# Changes to a nanobody at its interface with bacterial acylphosphatase

A loop leucine, set between a proline and a serine, marks the site on bacterial acylphosphatase that was studied here with a nanobody (VHH). All structures and effects came from calculation, and none was measured in the laboratory.

Target sequence: MVLHAIIKGKVQGVGYRYFTQKIASELKLKGWVKNNPDGTVEVWAEGDENTLNIFLDNLRKGPPLSFVEDIKYEFIDKEGGFADFEIRY

Starting nanobody sequence: QVQLVESGGGLVQAGGSLRLSCAASGSGASILTMGWYRQAPGKQRDFLAVIDIDGKAYYADSVKGRFTISRDNAKNTAYLQMNSLKVEDTAVYYCAALEDDPSGVTYWGQGTQVTVSS

Co-folded model of the target and the binder:
């Protein structure tokens, strides 16, 4: 199962990508996170659906001093293609 | 090393107001973002409000309309004006700050107690 999410708010310049990678690693999820030019953060996470829902709840919180206004997301029935969880630039 | 000192906490009657202050010192760089959190005993630390260097503010739904965050960039100080206080607002209130620094480290104050009595 894949979670693909776009996070809007005060989410760049607040350590959001590092927070995302830390949580994904703790949950044993694979995929990536990146900053988009429009100020959003984009996440692709591969794992079981229950774990992905826990991950999504953490994305709604974010790190200290972030503020999540909205998350647009979808679950995709796909097998994983990643070996770890990386920050893309 | 940034140090944050909260002040303005205390005992207040329900329906009353308090203004908290958080002074930052020891920063070699601009303070990008300052914010307020609170923690009641046995509970997780809750987000209340955050303000960026340009004065744009964001609030938790639970405090919108009652609490106002502001900052004085010349003093590196953030304020939290708390109106219409309820017993449920009783907590230790923590200031947080983020420097203009690639490390992304968040600094926390020691906390100030706010107690709202009925």
């Amino acid at each position: 199962m894949v979670l693909h999410a776009i996070i809007k708010g005060k989410v760049q310049g607040v350590g959001y990508r590092y927070f995302t990678q830390k949580i994904a690693s703790e949950l044993k999820l694979k995929g990536w996170v990146k900053n988009n030019p429009d100020g959003t953060v984009e996440v692709w996470a591969e794992g079981d659906e229950n774990t992905l829902n826990i991950f999504l709840d953490n994305l709604r919180k974010g790190p200290p001093l972030s503020f999540v206004e909205d998350i647009k997301y979808e679950f995709i029935d796909k097998e994983g293609g990643f070996a770890d969880f990386e920050i893309r630039y | 090393q940034v140090q944050l000192v909260e002040s303005g906490g205390g005992l207040v009657q329900a329906g009353g107001s308090l203004r908290l202050s958080c002074a930052a010192s020891g920063s070699g760089a601009s303070i990008l973002t300052m914010g307020w959190y609170r923690q009641a005993p046995g509970k997780q630390r809750d987000f209340l409000a955050v303000i960026d260097i340009d004065g744009k503010a964001y609030y938790a739904d639970s405090v919108k309309g009652r609490f106002t965050i502001s900052r004085d960039n010349a003093k590196n100080t953030a304020y939290l004006q708390m109106n219409s206080l309820k017993v449920e607002d009783t907590a230790v209130y923590y200031c947080a700050a983020l420097e203009d620094d690639p490390s992304g480290v968040t600094y926390w104050g020691q906390g100030t107690q706010v107690t709202v009595s009925s």

Residues are numbered sequentially along each chain, without an antibody numbering scheme. Every change was made in the nanobody, and each mutant was built on and compared with the best design so far.

In the starting model, that leucine, target Leu65, lay against nanobody Thr33, Val50 and Ala96, and its backbone formed a hydrogen bond with Tyr37. Nanobody Thr33, Asp52 and Tyr58 met target Lys10, while Phe47 and Tyr58 met target Phe67. Nanobody Leu98 rested on target Val14, and Thr106 and Trp108 on target Pro64.

## 1. Tyr58His

Tyr58His lowered predicted affinity. In CDR2, the tyrosine had lain against target Lys10 and Phe67, whereas the mutant could not be placed reliably on the target. The smaller, more polar histidine ring probably made a poorer partner for the lysine's hydrocarbon stem and the phenyl ring. The change was dropped.

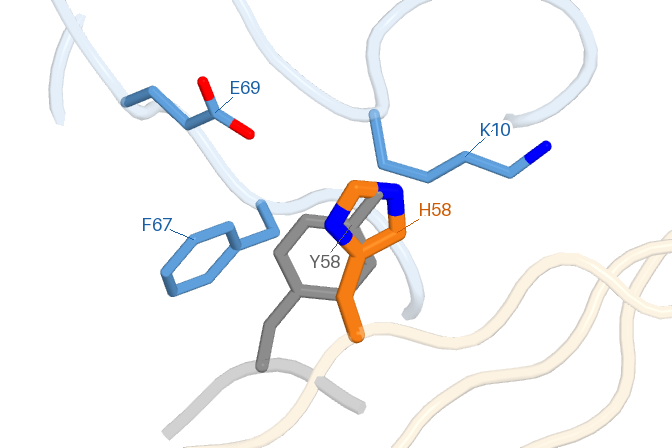
Tyr58His is shown near target Lys10, Phe67 and Glu69, with the old side chain gray, the new one orange and target residues blue. Dashes in these pictures mark polar contacts in a single prediction; the text goes by what most predictions agree on, which may be fewer bonds.

## 2. Thr33Gln/Gly35Ile/Tyr58Gln

Predicted affinity fell with Thr33Gln/Gly35Ile/Tyr58Gln, and the starting design was retained. In CDR1, Thr33 had contacted target Lys10 and Leu65, and Gly35 had grazed Leu65. No dependable binding geometry emerged. Added bulk beside the leucine and loss of the ring at position 58 were both plausible causes.

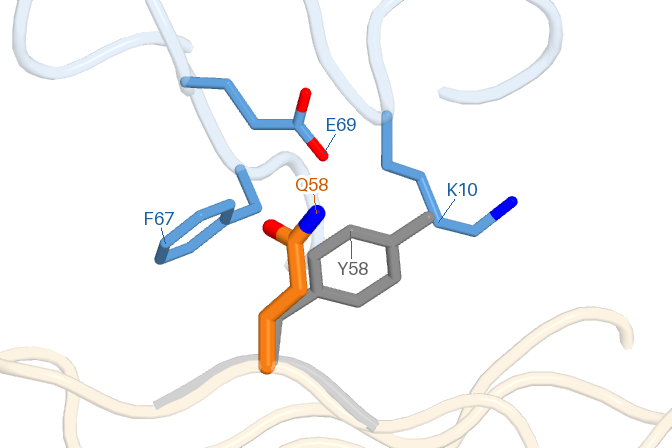
Tyr58Gln is shown with target Lys10, Phe67 and Glu69, with the mutant laid onto the earlier design's pose.

## 3. Met34Ile/Tyr59Leu/Leu98Glu

The mutant Met34Ile/Tyr59Leu/Leu98Glu had lower predicted affinity and was set aside. Met34 in CDR1 and Tyr59 in CDR2 had only brushed target Leu65 and Phe67, respectively, while Leu98 in CDR3 had rested on Val14. The new arrangement was uncertain. A carboxylate beside that nonpolar valine may have been costly, although this change was not isolated.

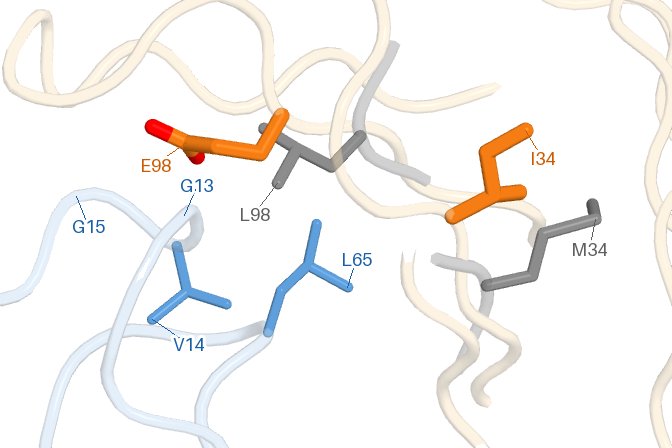
Leu98Glu and Met34Ile are shown with target Gly13, Val14, Gly15 and Leu65.

## 4. Thr33Tyr/Gly35Val/Tyr58Val

With Thr33Tyr/Gly35Val/Tyr58Val, predicted affinity was lower, so the starting design stood. Two small CDR1 residues beside target Leu65 were enlarged, and the ring that had covered Lys10 and Phe67 was removed. The complex could not be modelled with confidence, leaving crowding and lost aromatic contact as possible explanations.

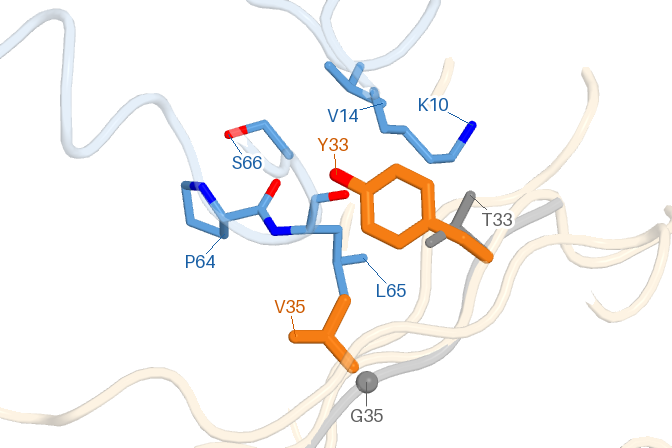
Thr33Tyr and Gly35Val are shown with target Lys10, Val14, Pro64, Leu65 and Ser66, with the mutant laid onto the earlier design's pose.

## 5. Leu98Val

Leu98Val raised predicted affinity sharply and became the best design so far. The shorter CDR3 side chain kept its contact with target Val14. Nanobody Thr33 gained a hydrogen bond to the target's Gly13 backbone. Framework Tyr37 moved its hydrogen bond from the backbone of target Leu65 to that of Pro64, and also settled against the proline. Removing one carbon apparently let the surfaces fit more closely while preserving the nonpolar contact.

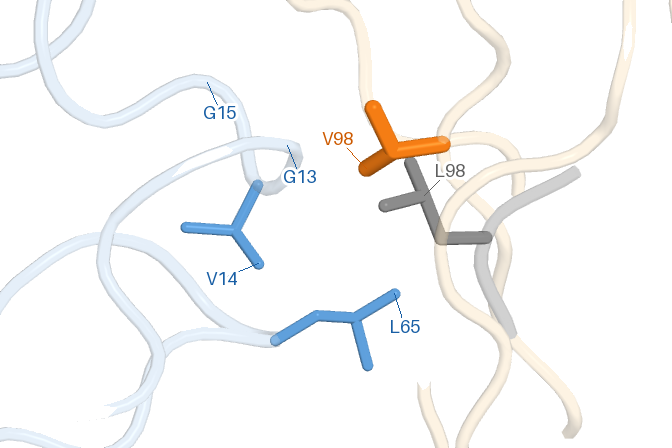
Leu98Val is shown with target Gly13, Val14, Gly15 and Leu65.

## 6. Thr33Ile/Val50Ile/Asp52Tyr

Thr33Ile/Val50Ile/Asp52Tyr gave far lower predicted affinity and was not kept. Thr33 had contacted target Lys10, Val14 and Leu65 and bonded to the Gly13 backbone. In CDR2, Val50 had met Leu65 and Asp52 had met Lys10. No credible placement was found for the mutant. All three side chains grew and the threonine hydroxyl disappeared, so both crowding and lost hydrogen bonding may have contributed.

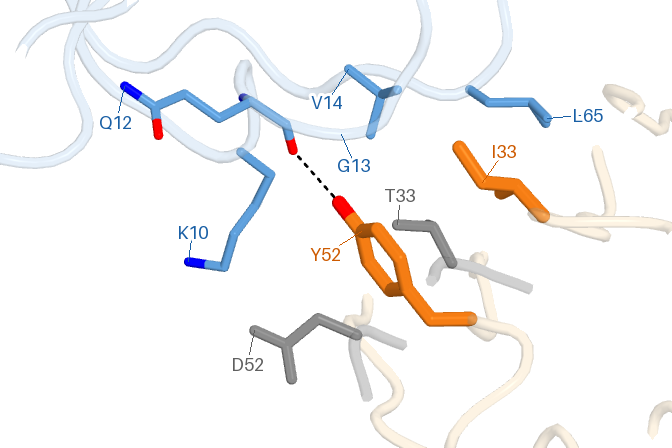
Thr33Ile and Asp52Tyr are shown with target Lys10, Gln12, Gly13, Val14 and Leu65.

## 7. Thr33Tyr/Asp52Gly/Ser103Asp

A large fall in predicted affinity followed Thr33Tyr/Asp52Gly/Ser103Asp, which was discarded. A bulky ring replaced the well-connected Thr33, position 52 lost its side chain beside target Lys10, and a charge appeared where CDR3 Ser103 had skimmed target Tyr18. Without a trustworthy model of the complex, their effects could not be separated.

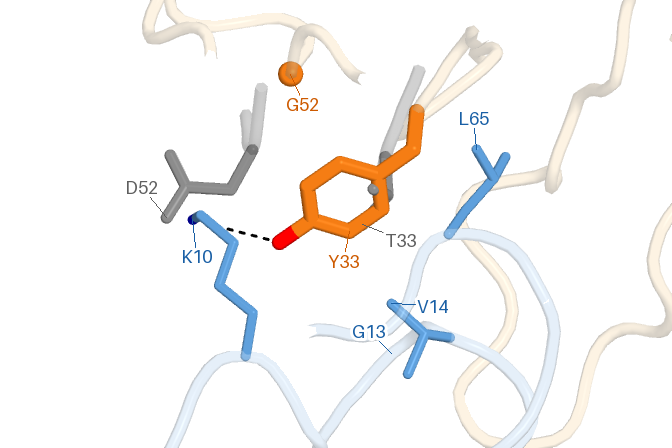
Thr33Tyr and Asp52Gly are shown with target Lys10, Gly13, Val14 and Leu65.

## 8. Gly104Val

Predicted affinity was much lower with Gly104Val, and the glycine was retained. This CDR3 residue had made only glancing contact with target Gly15 and Tyr18, and valine pressed against both. Nanobody Tyr58 gained contact with target Gly9 and Glu69, while Tyr37 left Pro64 and bonded again to the Leu65 backbone. These contacts did not readily explain so large a loss. The loop may have needed glycine's small size or its backbone freedom.

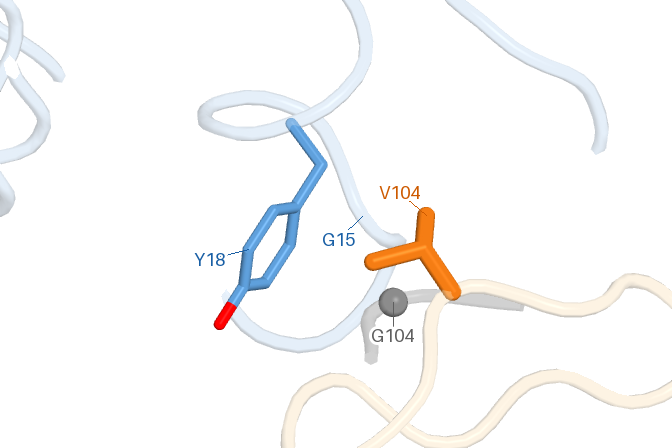
Gly104Val is shown with target Gly15 and Tyr18.

## 9. Thr33Phe/Tyr59Phe/Gly104Val

For Thr33Phe/Tyr59Phe/Gly104Val, predicted affinity fell steeply, and none of the changes was adopted. The binding mode was unresolved. Gly104Val had already been damaging alone, and phenylalanine at position 33 had no hydroxyl to offer the target's Gly13 backbone. Tyr59 had been peripheral to target Phe67, and the effect of changing it remained unknown.

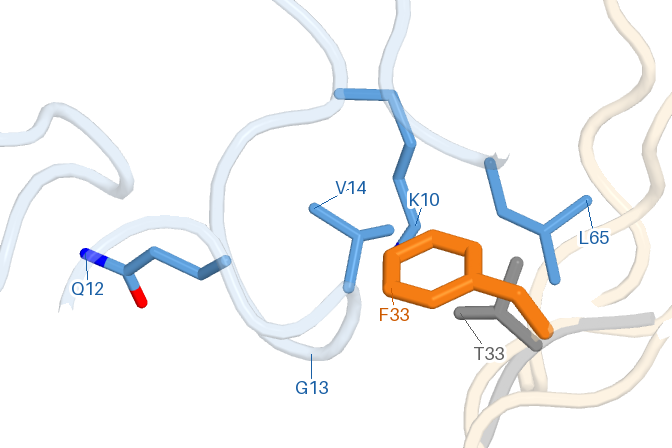
Thr33Phe is shown with target Lys10, Gln12, Gly13, Val14 and Leu65, with the mutant laid onto the earlier design's pose.

## 10. Val98Asp

Val98Asp lowered predicted affinity, so valine stayed. The aspartate contacted target Leu65 in place of Val14, and nanobody Thr33 lost its packing against target Lys10. Since aspartate is close to valine in size, the likelier problem was the cost of holding a charge among nonpolar side chains.

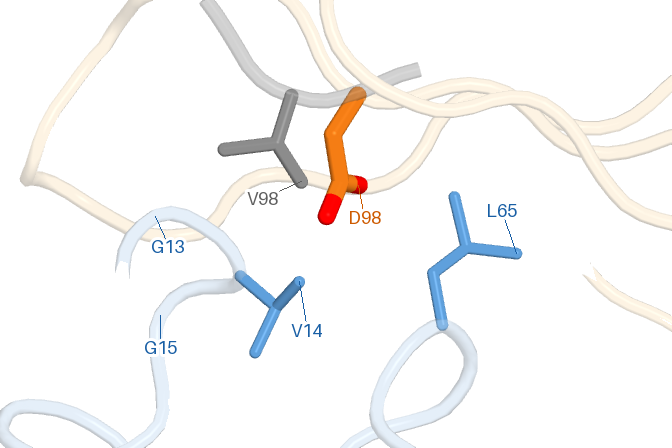
Val98Asp is shown with target Gly13, Val14, Gly15 and Leu65.

## 11. Val98Leu/Pro102Met/Gly104Val

The CDR3 mutant Val98Leu/Pro102Met/Gly104Val had far lower predicted affinity and was dropped. Its position on the target was uncertain. It restored the longer leucine beside target Val14 and repeated the valine beside Gly15 and Tyr18, each less favorable in a single-change comparison. Little could therefore be learned about replacing Pro102, whose backbone had bonded to Tyr18.

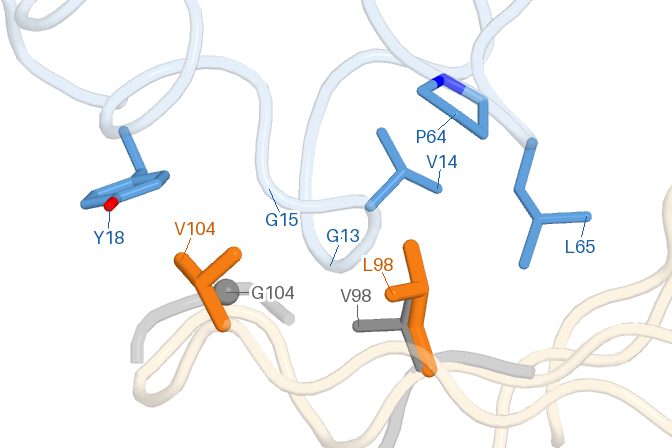
Val98Leu and Gly104Val are shown with target Gly13, Val14, Gly15, Tyr18, Pro64 and Leu65.

## 12. Pro102Leu/Ser103Thr/Val105Thr

Predicted affinity rose with Pro102Leu/Ser103Thr/Val105Thr, and all three CDR3 changes were carried forward. Leu102 kept the backbone hydrogen bond to target Tyr18, Thr103 lightly touched Gly15 as well as Tyr18, and position 105 still had no consistent target contact. The main gain was at the unchanged nanobody Asp101, which now lay against target Gly13 and bonded to the Gly13 and Gly15 backbone. Together, the changes probably reshaped CDR3 to present this aspartate better.

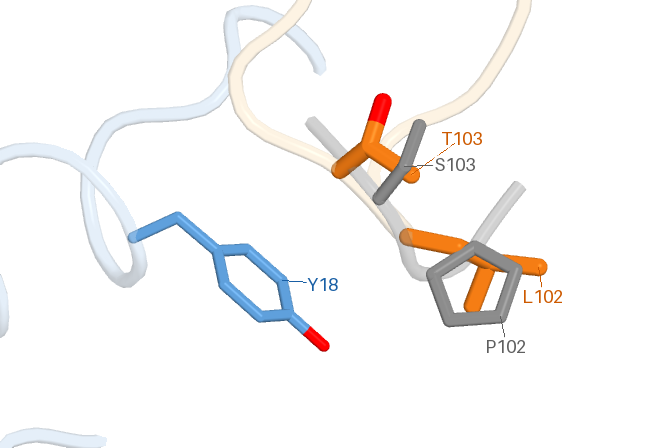
Pro102Leu and Ser103Thr are shown with target Tyr18.

## 13. Thr106Ala

Thr106Ala left predicted affinity essentially unchanged and was not adopted. Alanine preserved this CDR3 position's contact with target Pro64, suggesting that the threonine hydroxyl was dispensable. Nanobody Tyr37 switched from target Pro64 to the Leu65 backbone, and Leu102 lost its bond to Tyr18. Val50 and Tyr58 gained contact with target Lys10 and Gly9, respectively, which may have offset the losses.

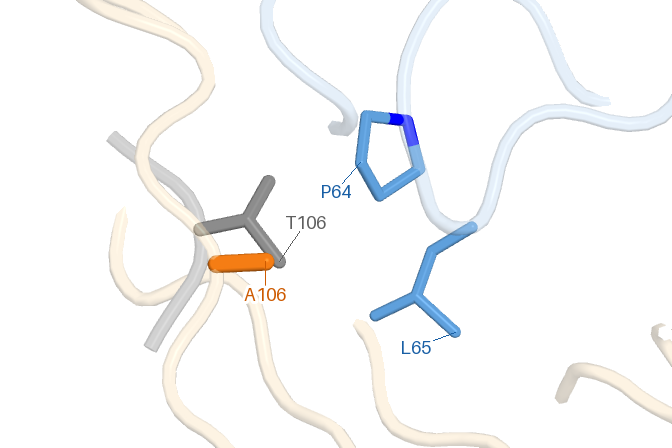
Thr106Ala is shown with target Pro64 and Leu65.

## 14. Leu32Phe/Ala96Ser/Leu102Ile

With Leu32Phe/Ala96Ser/Leu102Ile, predicted affinity fell markedly, and the mutant was set aside. Leu32 in CDR1 had rested on target Gly13, Ala96 in CDR3 on Leu65, and the Leu102 backbone had bonded to Tyr18. No reliable complex was obtained. A larger group at the glycine, a hydroxyl beside the leucine or branching near the CDR3 backbone could each have disturbed the fit.

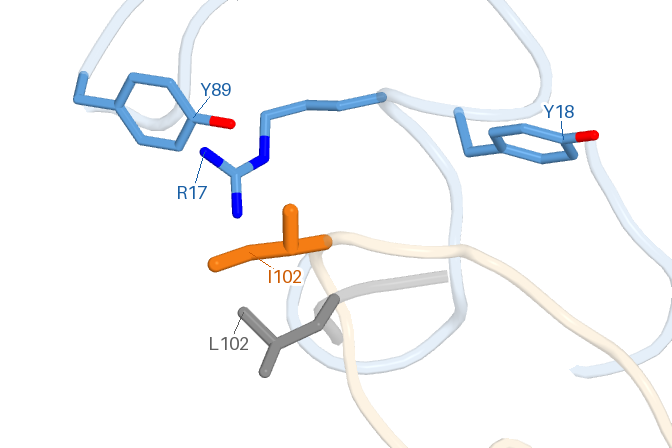
Leu102Ile is shown with target Arg17, Tyr18 and Tyr89.

## 15. Leu32Gln/Gly35Ala/Val98Tyr

Leu32Gln/Gly35Ala/Val98Tyr resulted in much lower predicted affinity and was not retained. Gln32 stayed against target Gly13, Ala35 made fuller contact with Leu65, and Tyr98 spread across Gly13, Val14 and Gly15, bonding to the Gly15 backbone. Nanobody Val50 and Tyr58 gained contact with target Lys10 and Gly9, and the Asp101 backbone bonded to Tyr18.

However, Asp101 lost its bond to target Gly13, Val50 left Leu65, and Tyr37 no longer lay against Pro64. The added bulk may have displaced better contacts than it created, though no single change could be blamed.

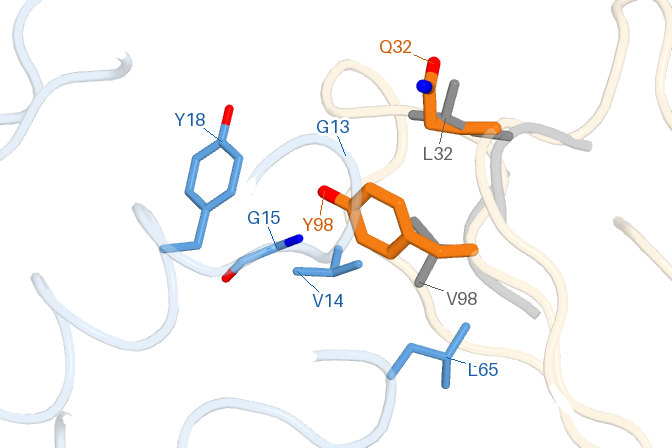
Val98Tyr and Leu32Gln are shown with target Gly13, Val14, Gly15, Tyr18 and Leu65.

## 16. Asp52Ser/Val98Asn/Leu102Tyr

Predicted affinity was higher with Asp52Ser/Val98Asn/Leu102Tyr, which became the best design so far. Ser52 formed a hydrogen bond with target Lys10, where aspartate had simply rested against it. Asn98 kept the contact with target Val14 that the charged Asp98 had lost, suggesting that a compact, neutral residue was acceptable even when polar. Tyr102 gave up the backbone bond to target Tyr18 and only grazed it, while nanobody Thr106 gained contact with Leu65. The benefit could not be assigned to any one change.

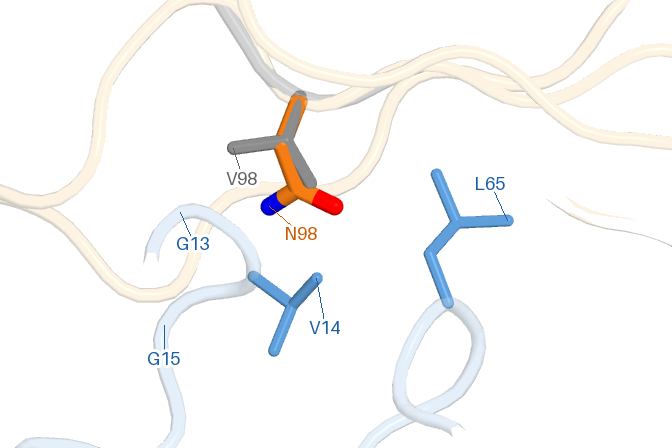
Val98Asn is shown with target Gly13, Val14, Gly15 and Leu65.

## The final design and the preferences of the site

Mutant 16 was the best design overall, with a confidently modelled interface and far higher predicted affinity than the start. Its net changes were Asp52Ser/Leu98Asn/Pro102Tyr/Ser103Thr/Val105Thr.

Final nanobody sequence: QVQLVESGGGLVQAGGSLRLSCAASGSGASILTMGWYRQAPGKQRDFLAVISIDGKAYYADSVKGRFTISRDNAKNTAYLQMNSLKVEDTAVYYCAANEDDYTGTTYWGQGTQVTVSS

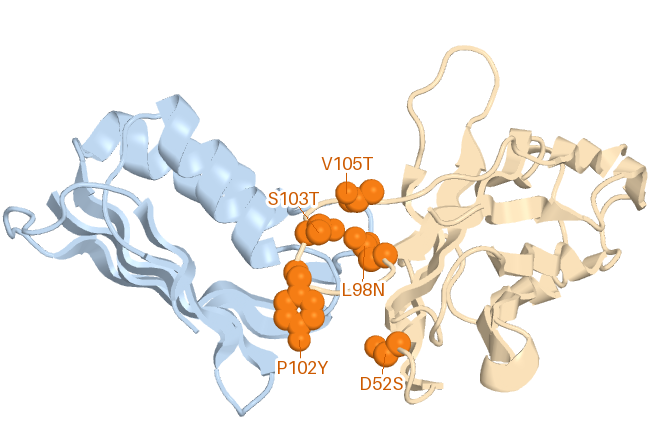
The whole final complex is shown with the target pale blue, the nanobody pale orange and side chains that differ from the start as orange spheres.

The predictions favored small residues around target Leu65, namely nanobody Thr33, Val50, Ala96 and Thr106, with aromatic residues on either side. Tyr37 and Trp108 met target Pro64, Phe47 met Phe67, and Tyr58 spanned Gly9, Lys10, Phe67 and Glu69. Target Lys10 took hydrogen bonds from the short hydroxyl side chains of Thr33 and Ser52.

At the target's Gly13 to Gly15 loop, the models favored a compact, uncharged residue at position 98, glycine at 104 and an aspartate at 101. In the final model, Asp101 bonded to the backbone of all three loop residues, formed a salt bridge with target Arg17 and hydrogen-bonded to Asn35. Negative charge thus appeared to suit a position with such partners, but not the position beside Val14.

The single changes argued against histidine at 58, leucine or aspartate at 98, and valine at 104. Replacing Thr33 or enlarging Gly35 always accompanied lower predicted affinity, although neither was tested alone. Overall, the predictions favored a close fit with well-placed hydrogen bonds over extra bulk against these target loops.